# Designing a minibinder for a LysR family regulator

The target is a bacterial LysR family transcriptional regulator, possibly just one domain of it.

Target sequence: MDNGDGHWENGVADLTDLNAFLQVARSQGFRQAARESGISSSALSDAVKRLEDQLGVRLFNRTTRSVLMTDAGRLLLERTAPAFAEVASALNEVKSSRGRTSG

Starting binder, 87 residues: SEEEIEKLFRAFERLFKAIKEAVKEWVKKSDSKEEKKKIVRRGLKILYPFYQIVEEIAKENGVDEEDFEKFKKKFKKIEEKVKALAN

A model of the two together, with the target as the first chain:
């Protein structure tokens, strides 16, 4: 994993952080998002925190097990959710076109 | 296929525009030029990895340099609009 075989993996990790945010926002919580995605709650939390650090804005308030989206988070959700769905669909189509062997 | 790559370019272009609009709204809520610069810089840091994903996929799929330049120009326009938000 550390031999750098996947610059795709690095780029996918950045896309994964936005995806994690959108999954948590859609599910209205890290626990529910984890159940729906199969990604652990801690991994989702780490991904969202990385995104928050990169953007310099807090997207959620996580004071108790409740997850409340900030105004910044709501704006990001509203602006990016439809576009990200198109990206995910387009990436899947490209992977299918290249081959079905775990493309 | 060429159709699938074109759909990918359009989808990512829409994502870049969406991120730009979010950054624009966050900048509007800031009160200082230094805070606006920080918001813009951080927004650009999110855009570049996404652009690099498309660049890598285009290379791996043998996309013609001319077709990729069209996508690159669209990204550069969005990048410049984000940079201008700090003014």
């Amino acid at each position: 994993m550390d031999n750098g075989d996947g610059h795709w993996e690095n780029g996918v990790a950045d896309l994964t952080d936005l995806n994690a945010f959108l999954q948590v926002a859609r599910s209205q919580g890290f626990r529910q998002a984890a159940r729906e995605s199969g990604i652990s709650s801690s991994a989702l939390s780490d991904a969202v925190k990385r995104l928050e650090d990169q953007l310099g804005v807090r997207l959620f308030n996580r004071t108790t097990r409740s997850v409340l989206m900030t105004d910044a988070g709501r704006l990001l959700l509203e602006r990016t959710a439809p576009a990200f769905a198109e990206v995910a669909s387009a990436l899947n189509e490209v992977k299918s076109s290249r081959g079905r062997t775990s493309g | 296929s060429e159709e699938e790559i074109e759909k990918l370019f359009r989808a990512f272009e829409r994502l870049f525009k969406a991120i730009k609009e979010a950054v624009k709204e966050w900048v509007k809520k800031s009160d200082s030029k230094e805070e606006k610069k920080k918001i813009v810089r951080r927004g650009l840091k999110i855009l570049y990895p996404f652009y690099q994903i498309v660049e890598e996929i285009a290379k791996e799929n043998g996309v013609d340099e001319e077709d990729f330049e069209k996508f690159k120009k669209k990204f550069k326009k969005i990048e410049e609009k984000v940079k201008a938000l700090a003014n």

The site is a largely nonpolar surface formed by the target's helical stretch from A72 to R98, together with L15, L18, residues D53 to V57 and a loop near the N-terminus. The binder meets it with helices 1 and 2.

All structures and binding effects here are computed, not measured, and may be mistaken. Each step mutates the working design, the best binder so far. Mutated positions always belong to the binder.

## Step 1: I5->M, L47->M

I5 rests on target V94, while L47 has no steady target contact. Which way does predicted affinity move?

Result: Downward. M5 only grazes V94 and M47 adds no contact. Flexible methionine may fit less snugly than branched isoleucine.

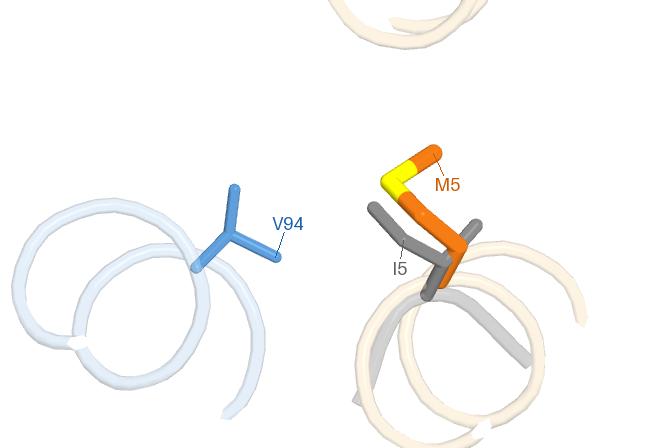
I5->M beside target V94, with the old side chain gray, the new one orange and target residues blue. The close-ups each come from a single predicted structure, whose polar contacts are dashed; the discussion ignores those that don't recur across predictions.

## Step 2: L8->K, N61->G

L8 packs against target A90, L91 and V94; N61 brushes target V94 and R98. Does this pair improve predicted binding?

Result: No, it makes it far worse. No reliable bound arrangement emerges. Lysine probably puts a charge into a greasy patch, though glycine could also loosen helix 2.

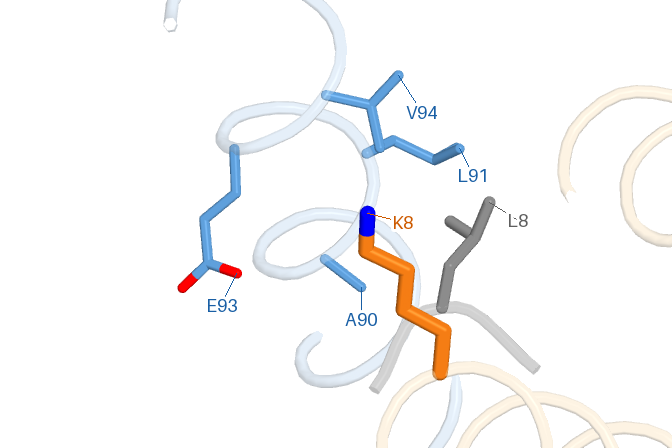
L8->K with target A90, L91, E93 and V94.

## Step 3: L8->F, R14->K, F50->L, E60->P

On the target, L8 meets A90, L91 and V94, and R14 forms a salt bridge with E86. F50 covers target D14, L15 and L18, while E60 bonds to target W8 and R98. Would predicted binding be unaffected?

Result: No, it drops sharply. K14 keeps the salt bridge, but F8 loses target V94, L50 retains only target L15, and P60 disengages. Thinner packing and a helix-breaking proline could both contribute.

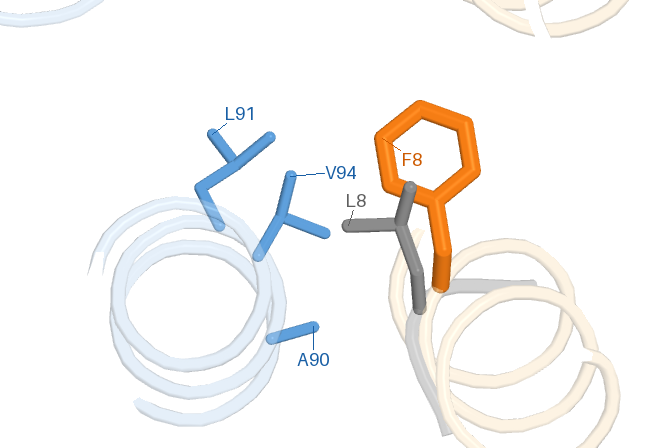
L8->F with target A90, L91 and V94.

## Step 4: L15->D, E56->D

Binder L15 sits against target T80, A83 and V87, and E56 touches target H7. What would you expect?

Result: Expect much weaker binding. The complex cannot be modelled with confidence. Burying aspartate in a mostly nonpolar spot is the likelier cause.

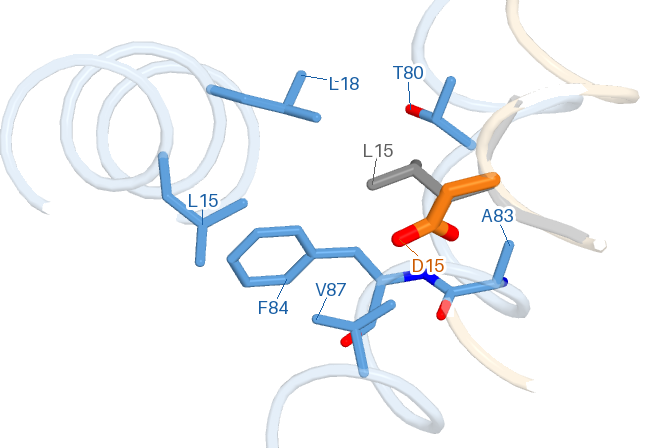
L15->D, laid onto the earlier design's pose, with target T80, A83, F84 and V87.

## Step 5: L15->F, A18->Y

Binder L15 contacts target T80, A83 and V87; binder A18 lies against target R79 and T80. What might these mutations do to binding strength?

Result: Probably weaken it greatly. No dependable pose is found. Aromatic rings may be too bulky where the helices approach closely.

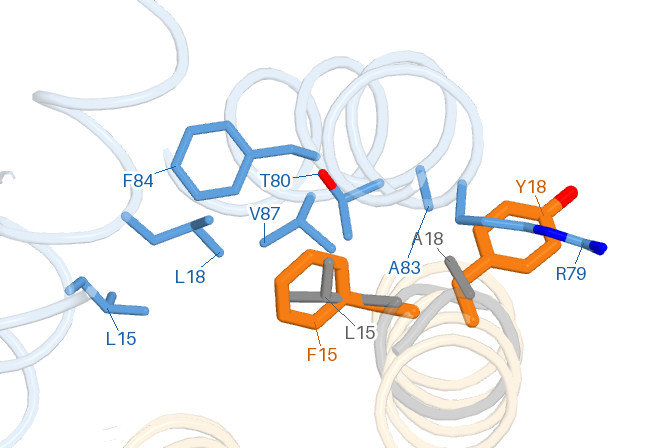
L15->F and A18->Y with target R79, T80, A83 and V87.

## Step 6: E4->D, E25->N, W26->Y, E60->A

E4 contacts target E93 and S97, and E25 touches target L75. W26 spans target L55, V57, A72 and L76, while E60 bonds to target W8 and R98. Is predicted affinity enhanced?

Result: No, it is greatly diminished. Y26 touches target L75 and hydrogen-bonds to the A72 backbone, but gives up L55, V57 and L76. D4 sits near the like-charged target E93, and A60 loses its contacts. Several losses probably add up.

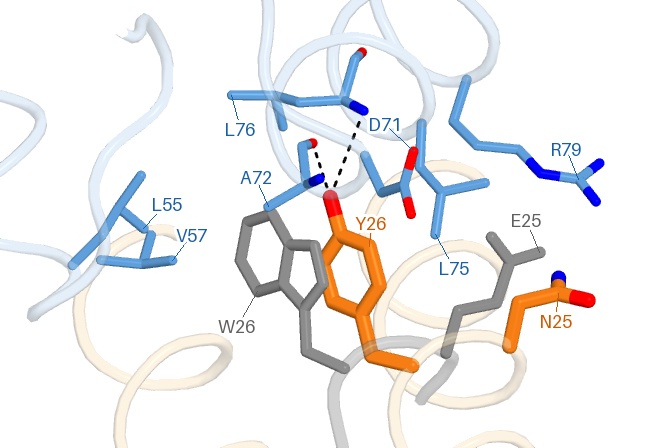
W26->Y and E25->N with target L55, V57, A72, L75 and L76.

## Step 7: I19->L, F50->Y

I19 hardly reaches target T80, and F50 lies on target D14, L15 and L18. In which direction does predicted affinity go?

Result: Upward, and this becomes the working design. L19 now packs against T80, while Y50 keeps D14 and L15 but not L18. Leucine's shape may fill a gap, and tyrosine's hydroxyl may suit the polar edge; their contributions cannot be separated.

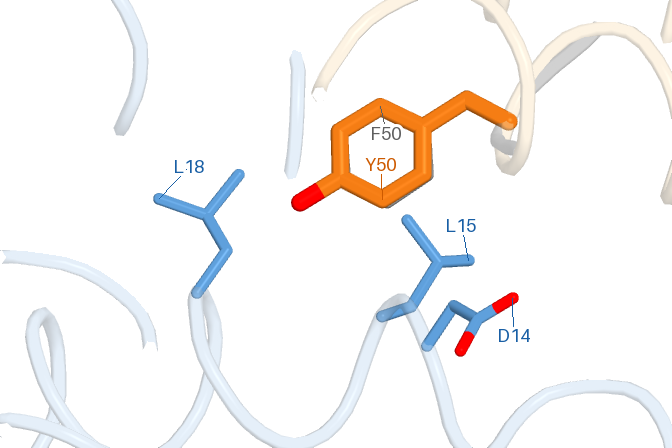
F50->Y with target D14, L15 and L18.

## Step 8: W26->I, I57->L

W26 covers target L55, V57, A72 and L76, and I57 touches target W8. Does predicted binding improve?

Result: No, it becomes far worse. I26 reaches only V57 and A72, and L57 leaves W8 to graze target L91. Binder R42 gains a hydrogen bond to the target's D53 backbone but loses G56. Isoleucine likely cannot replace tryptophan's broad face.

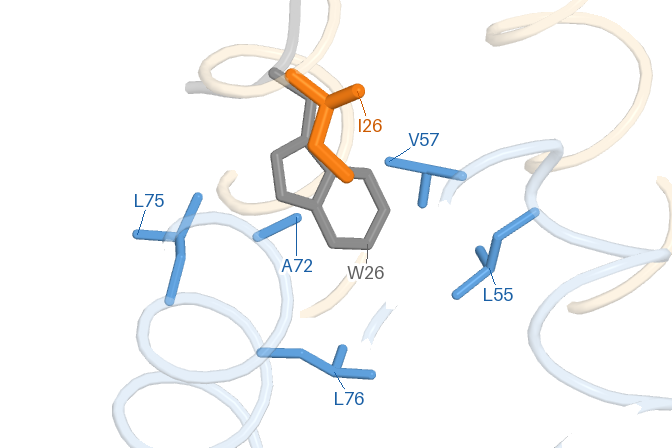
W26->I with target L55, V57, A72 and L76.

## Step 9: E4->R, L19->V

E4 touches target E93 and hydrogen-bonds to S97; L19 rests on target T80. Is it true that predicted binding stays unchanged?

Result: No, it drops. R4 still touches both partners, but loses the hydrogen bond and approaches positive target R100. V19 scarcely reaches T80. Repulsion or lost packing could be responsible.

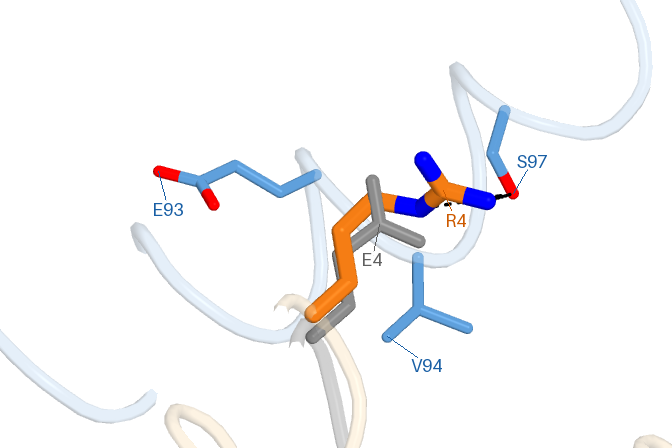
E4->R with target E93, V94 and S97.

## Step 10: E4->Q, F12->L, R42->H, Y50->W

E4 meets target E93 and S97, and F12 bridges target L15, V87 and L91. R42 lies along target Q54 to G56, and Y50 on target D14 and L15. What do you expect from this variant?

Result: Expect weaker binding. Q4 and W50 keep their partners, and H42 trades target Q54 for a hydrogen bond to the G56 backbone. L12 retains only target V87, so reduced nonpolar coverage is a plausible cause.

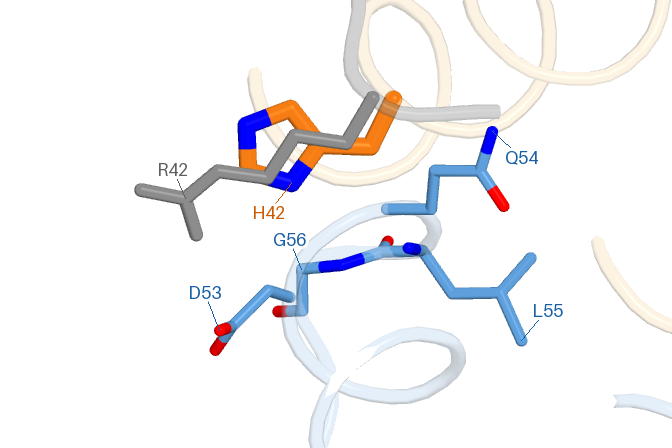
R42->H with target D53, Q54, L55 and G56.

## Step 11: L8->K, P49->K

L8 now packs against target A90 and L91, and P49 against target D14. What effect on binding strength would you predict?

Result: Probably a severe weakening. No convincing complex forms in the model. Both variants with K8 behave this way, suggesting that this position rejects the charge.

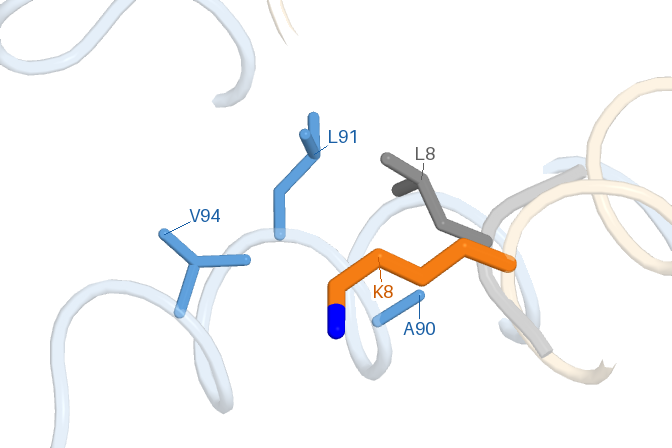
L8->K with target A90, L91 and V94.

## Step 12: L15->H, E25->A

Binder L15 nestles among target T80, A83 and V87, while E25 leans on target L75. Does predicted affinity exceed the working design's?

Result: No, it is much lower. The binder's placement becomes uncertain. Histidine's polar ring probably fits poorly in a space suited to leucine.

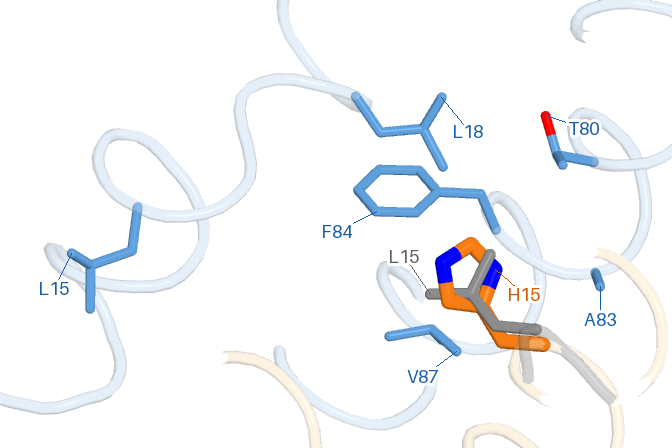
L15->H with target T80, A83, F84 and V87.

## Step 13: F12->N, L15->Q, A22->Y, E25->M

F12 contacts target L15, V87 and L91, and binder L15 contacts target T80, A83 and V87. A22 skims target L76 and R79, and E25 touches target L75. Where does predicted affinity move?

Result: Far downward. N12 only brushes target V87, and Q15 shifts to target F84 and V87. Y22 packs against target L55, L75 and L76 and bonds to the A72 backbone, but binder W26 loses L76. Polar residues in the nonpolar core probably outweigh the gains.

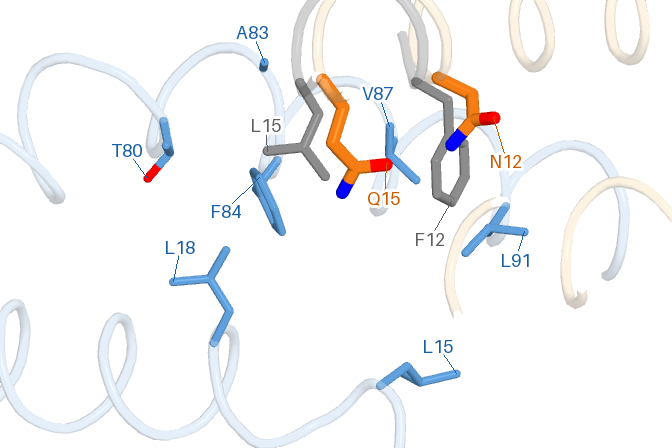
L15->Q and F12->N with target L15, F84, V87 and L91.

## Step 14: W26->F, Y50->T

W26 lies across target L55, V57, A72 and L76; Y50 touches target D14 and L15. Do these mutations improve predicted binding?

Result: No, they make it worse. F26 picks up target L75 but loses V57 and L76, and T50 keeps only target L15. Binder E60 also loses its salt bridge to target R98. The smaller side chains probably cover too little.

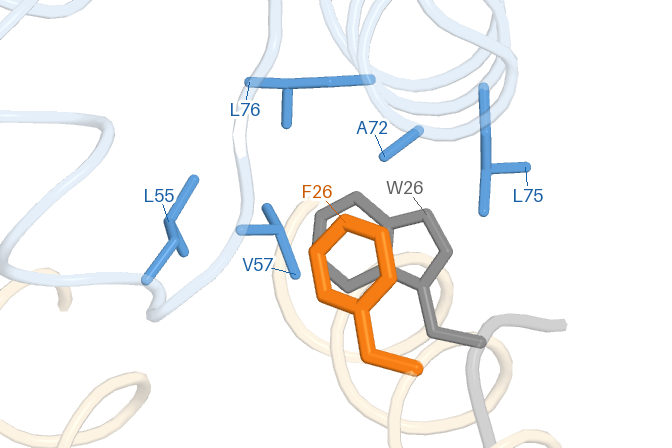
W26->F with target L55, V57, A72, L75 and L76.

## Step 15: E4->K, L8->V, A22->V, I46->V

E4 contacts target E93 and S97, and L8 contacts target A90 and L91. A22 barely reaches target L76 and R79, while I46 rests on target Q54 and L55. Would predicted binding be unaffected?

Result: No, it rises, and all four mutations are carried forward. V22 packs against target L75, L76 and R79, whereas K4, V8 and V46 keep only target E93, A90 and L55, respectively. Valine may fill space at position 22, and lysine may complement the acidic E93, but no mutation is tested alone.

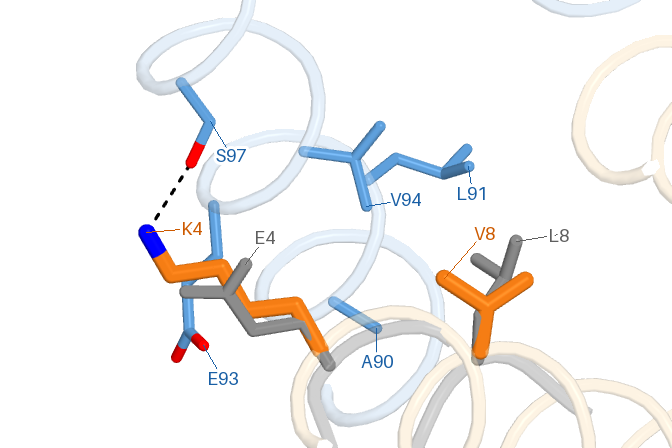
E4->K and L8->V with target A90, L91, E93 and S97.

## Step 16: E25->R, E60->D

E25 touches target L75. E60 packs against and hydrogen-bonds to target W8, and forms a salt bridge with target R98. What would you expect here?

Result: Expect roughly unchanged binding, so the working design stays. R25 keeps L75 despite nearing positive target R79, and D60 retains only the hydrogen bond. These peripheral charges may matter little.

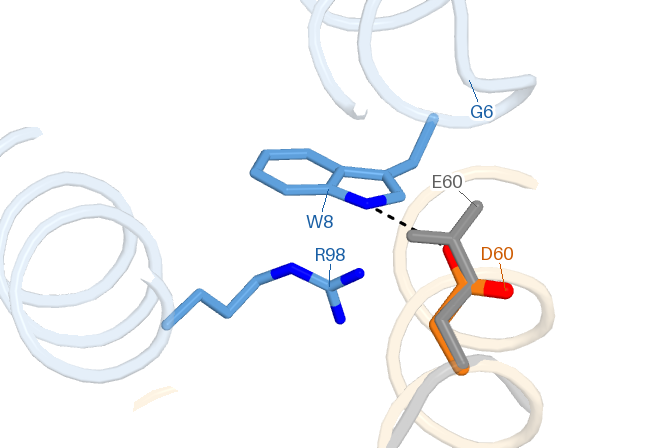
E60->D with target G6, W8 and R98.

## Step 17: P49->G, G62->N

P49 now only skims target D14, and G62, in a loop, has no steady target contact. What might this pair do to binding strength?

Result: Probably strengthen it, and both mutations are kept. G49 lightly touches target V12 and A13, and N62 remains uninvolved. Binder Y50 gains target L18, while I57 loses its packing on target W8 and E60 its hydrogen bond to it. The contacts do not clearly explain the gain; removing proline may let helix 2 settle.

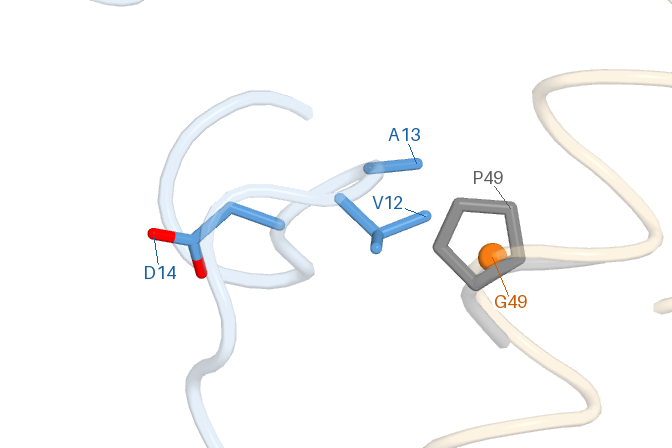
P49->G with target V12, A13 and D14.

## The resulting design

The best design overall comes from step 17 and carries E4->K, L8->V, I19->L, A22->V, I46->V, P49->G, F50->Y and G62->N. It is predicted to bind far better than the starting binder, with a confidently modelled interface.

Final sequence: SEEKIEKVFRAFERLFKALKEVVKEWVKKSDSKEEKKKIVRRGLKVLYGYYQIVEEIAKENNVDEEDFEKFKKKFKKIEEKVKALAN

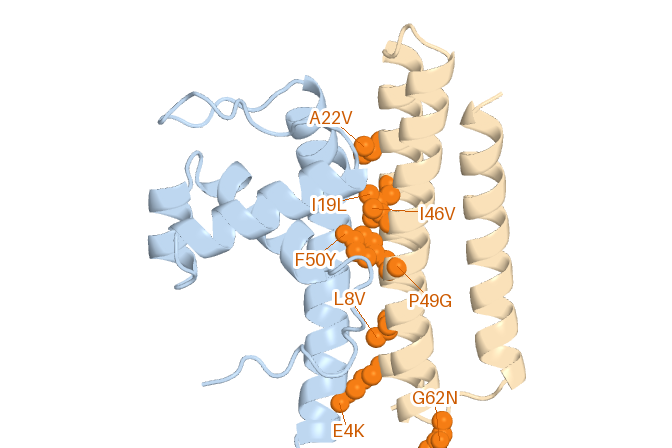
The final complex, with the target pale blue, the binder pale orange and side chains that differ from the start as orange spheres.

## What this target wants

The predictions favor a nonpolar stripe along binder helix 1: valine or leucine at 8 against target A90 and L91, phenylalanine at 12 against target L15, V87 and L91, and leucine at 15 against target T80, A83 and V87. The stripe continues with leucine at 19, valine at 22 and tryptophan at 26, which covers target L55, V57 and A72. On helix 2, they favor tyrosine at 50 over target L15 and L18, perhaps helped by glycine at 49.

At the rim, binder K7 and R14 form modelled salt bridges with target E93 and E86, while charges at binder positions 25 and 60 appear more negotiable.

The predictions argue against lysine at binder position 8, polar or aromatic replacements at 15, and smaller side chains at 12, 26 or 50. Because every step combines mutations, these preferences are inferences, best supported where a pattern repeats.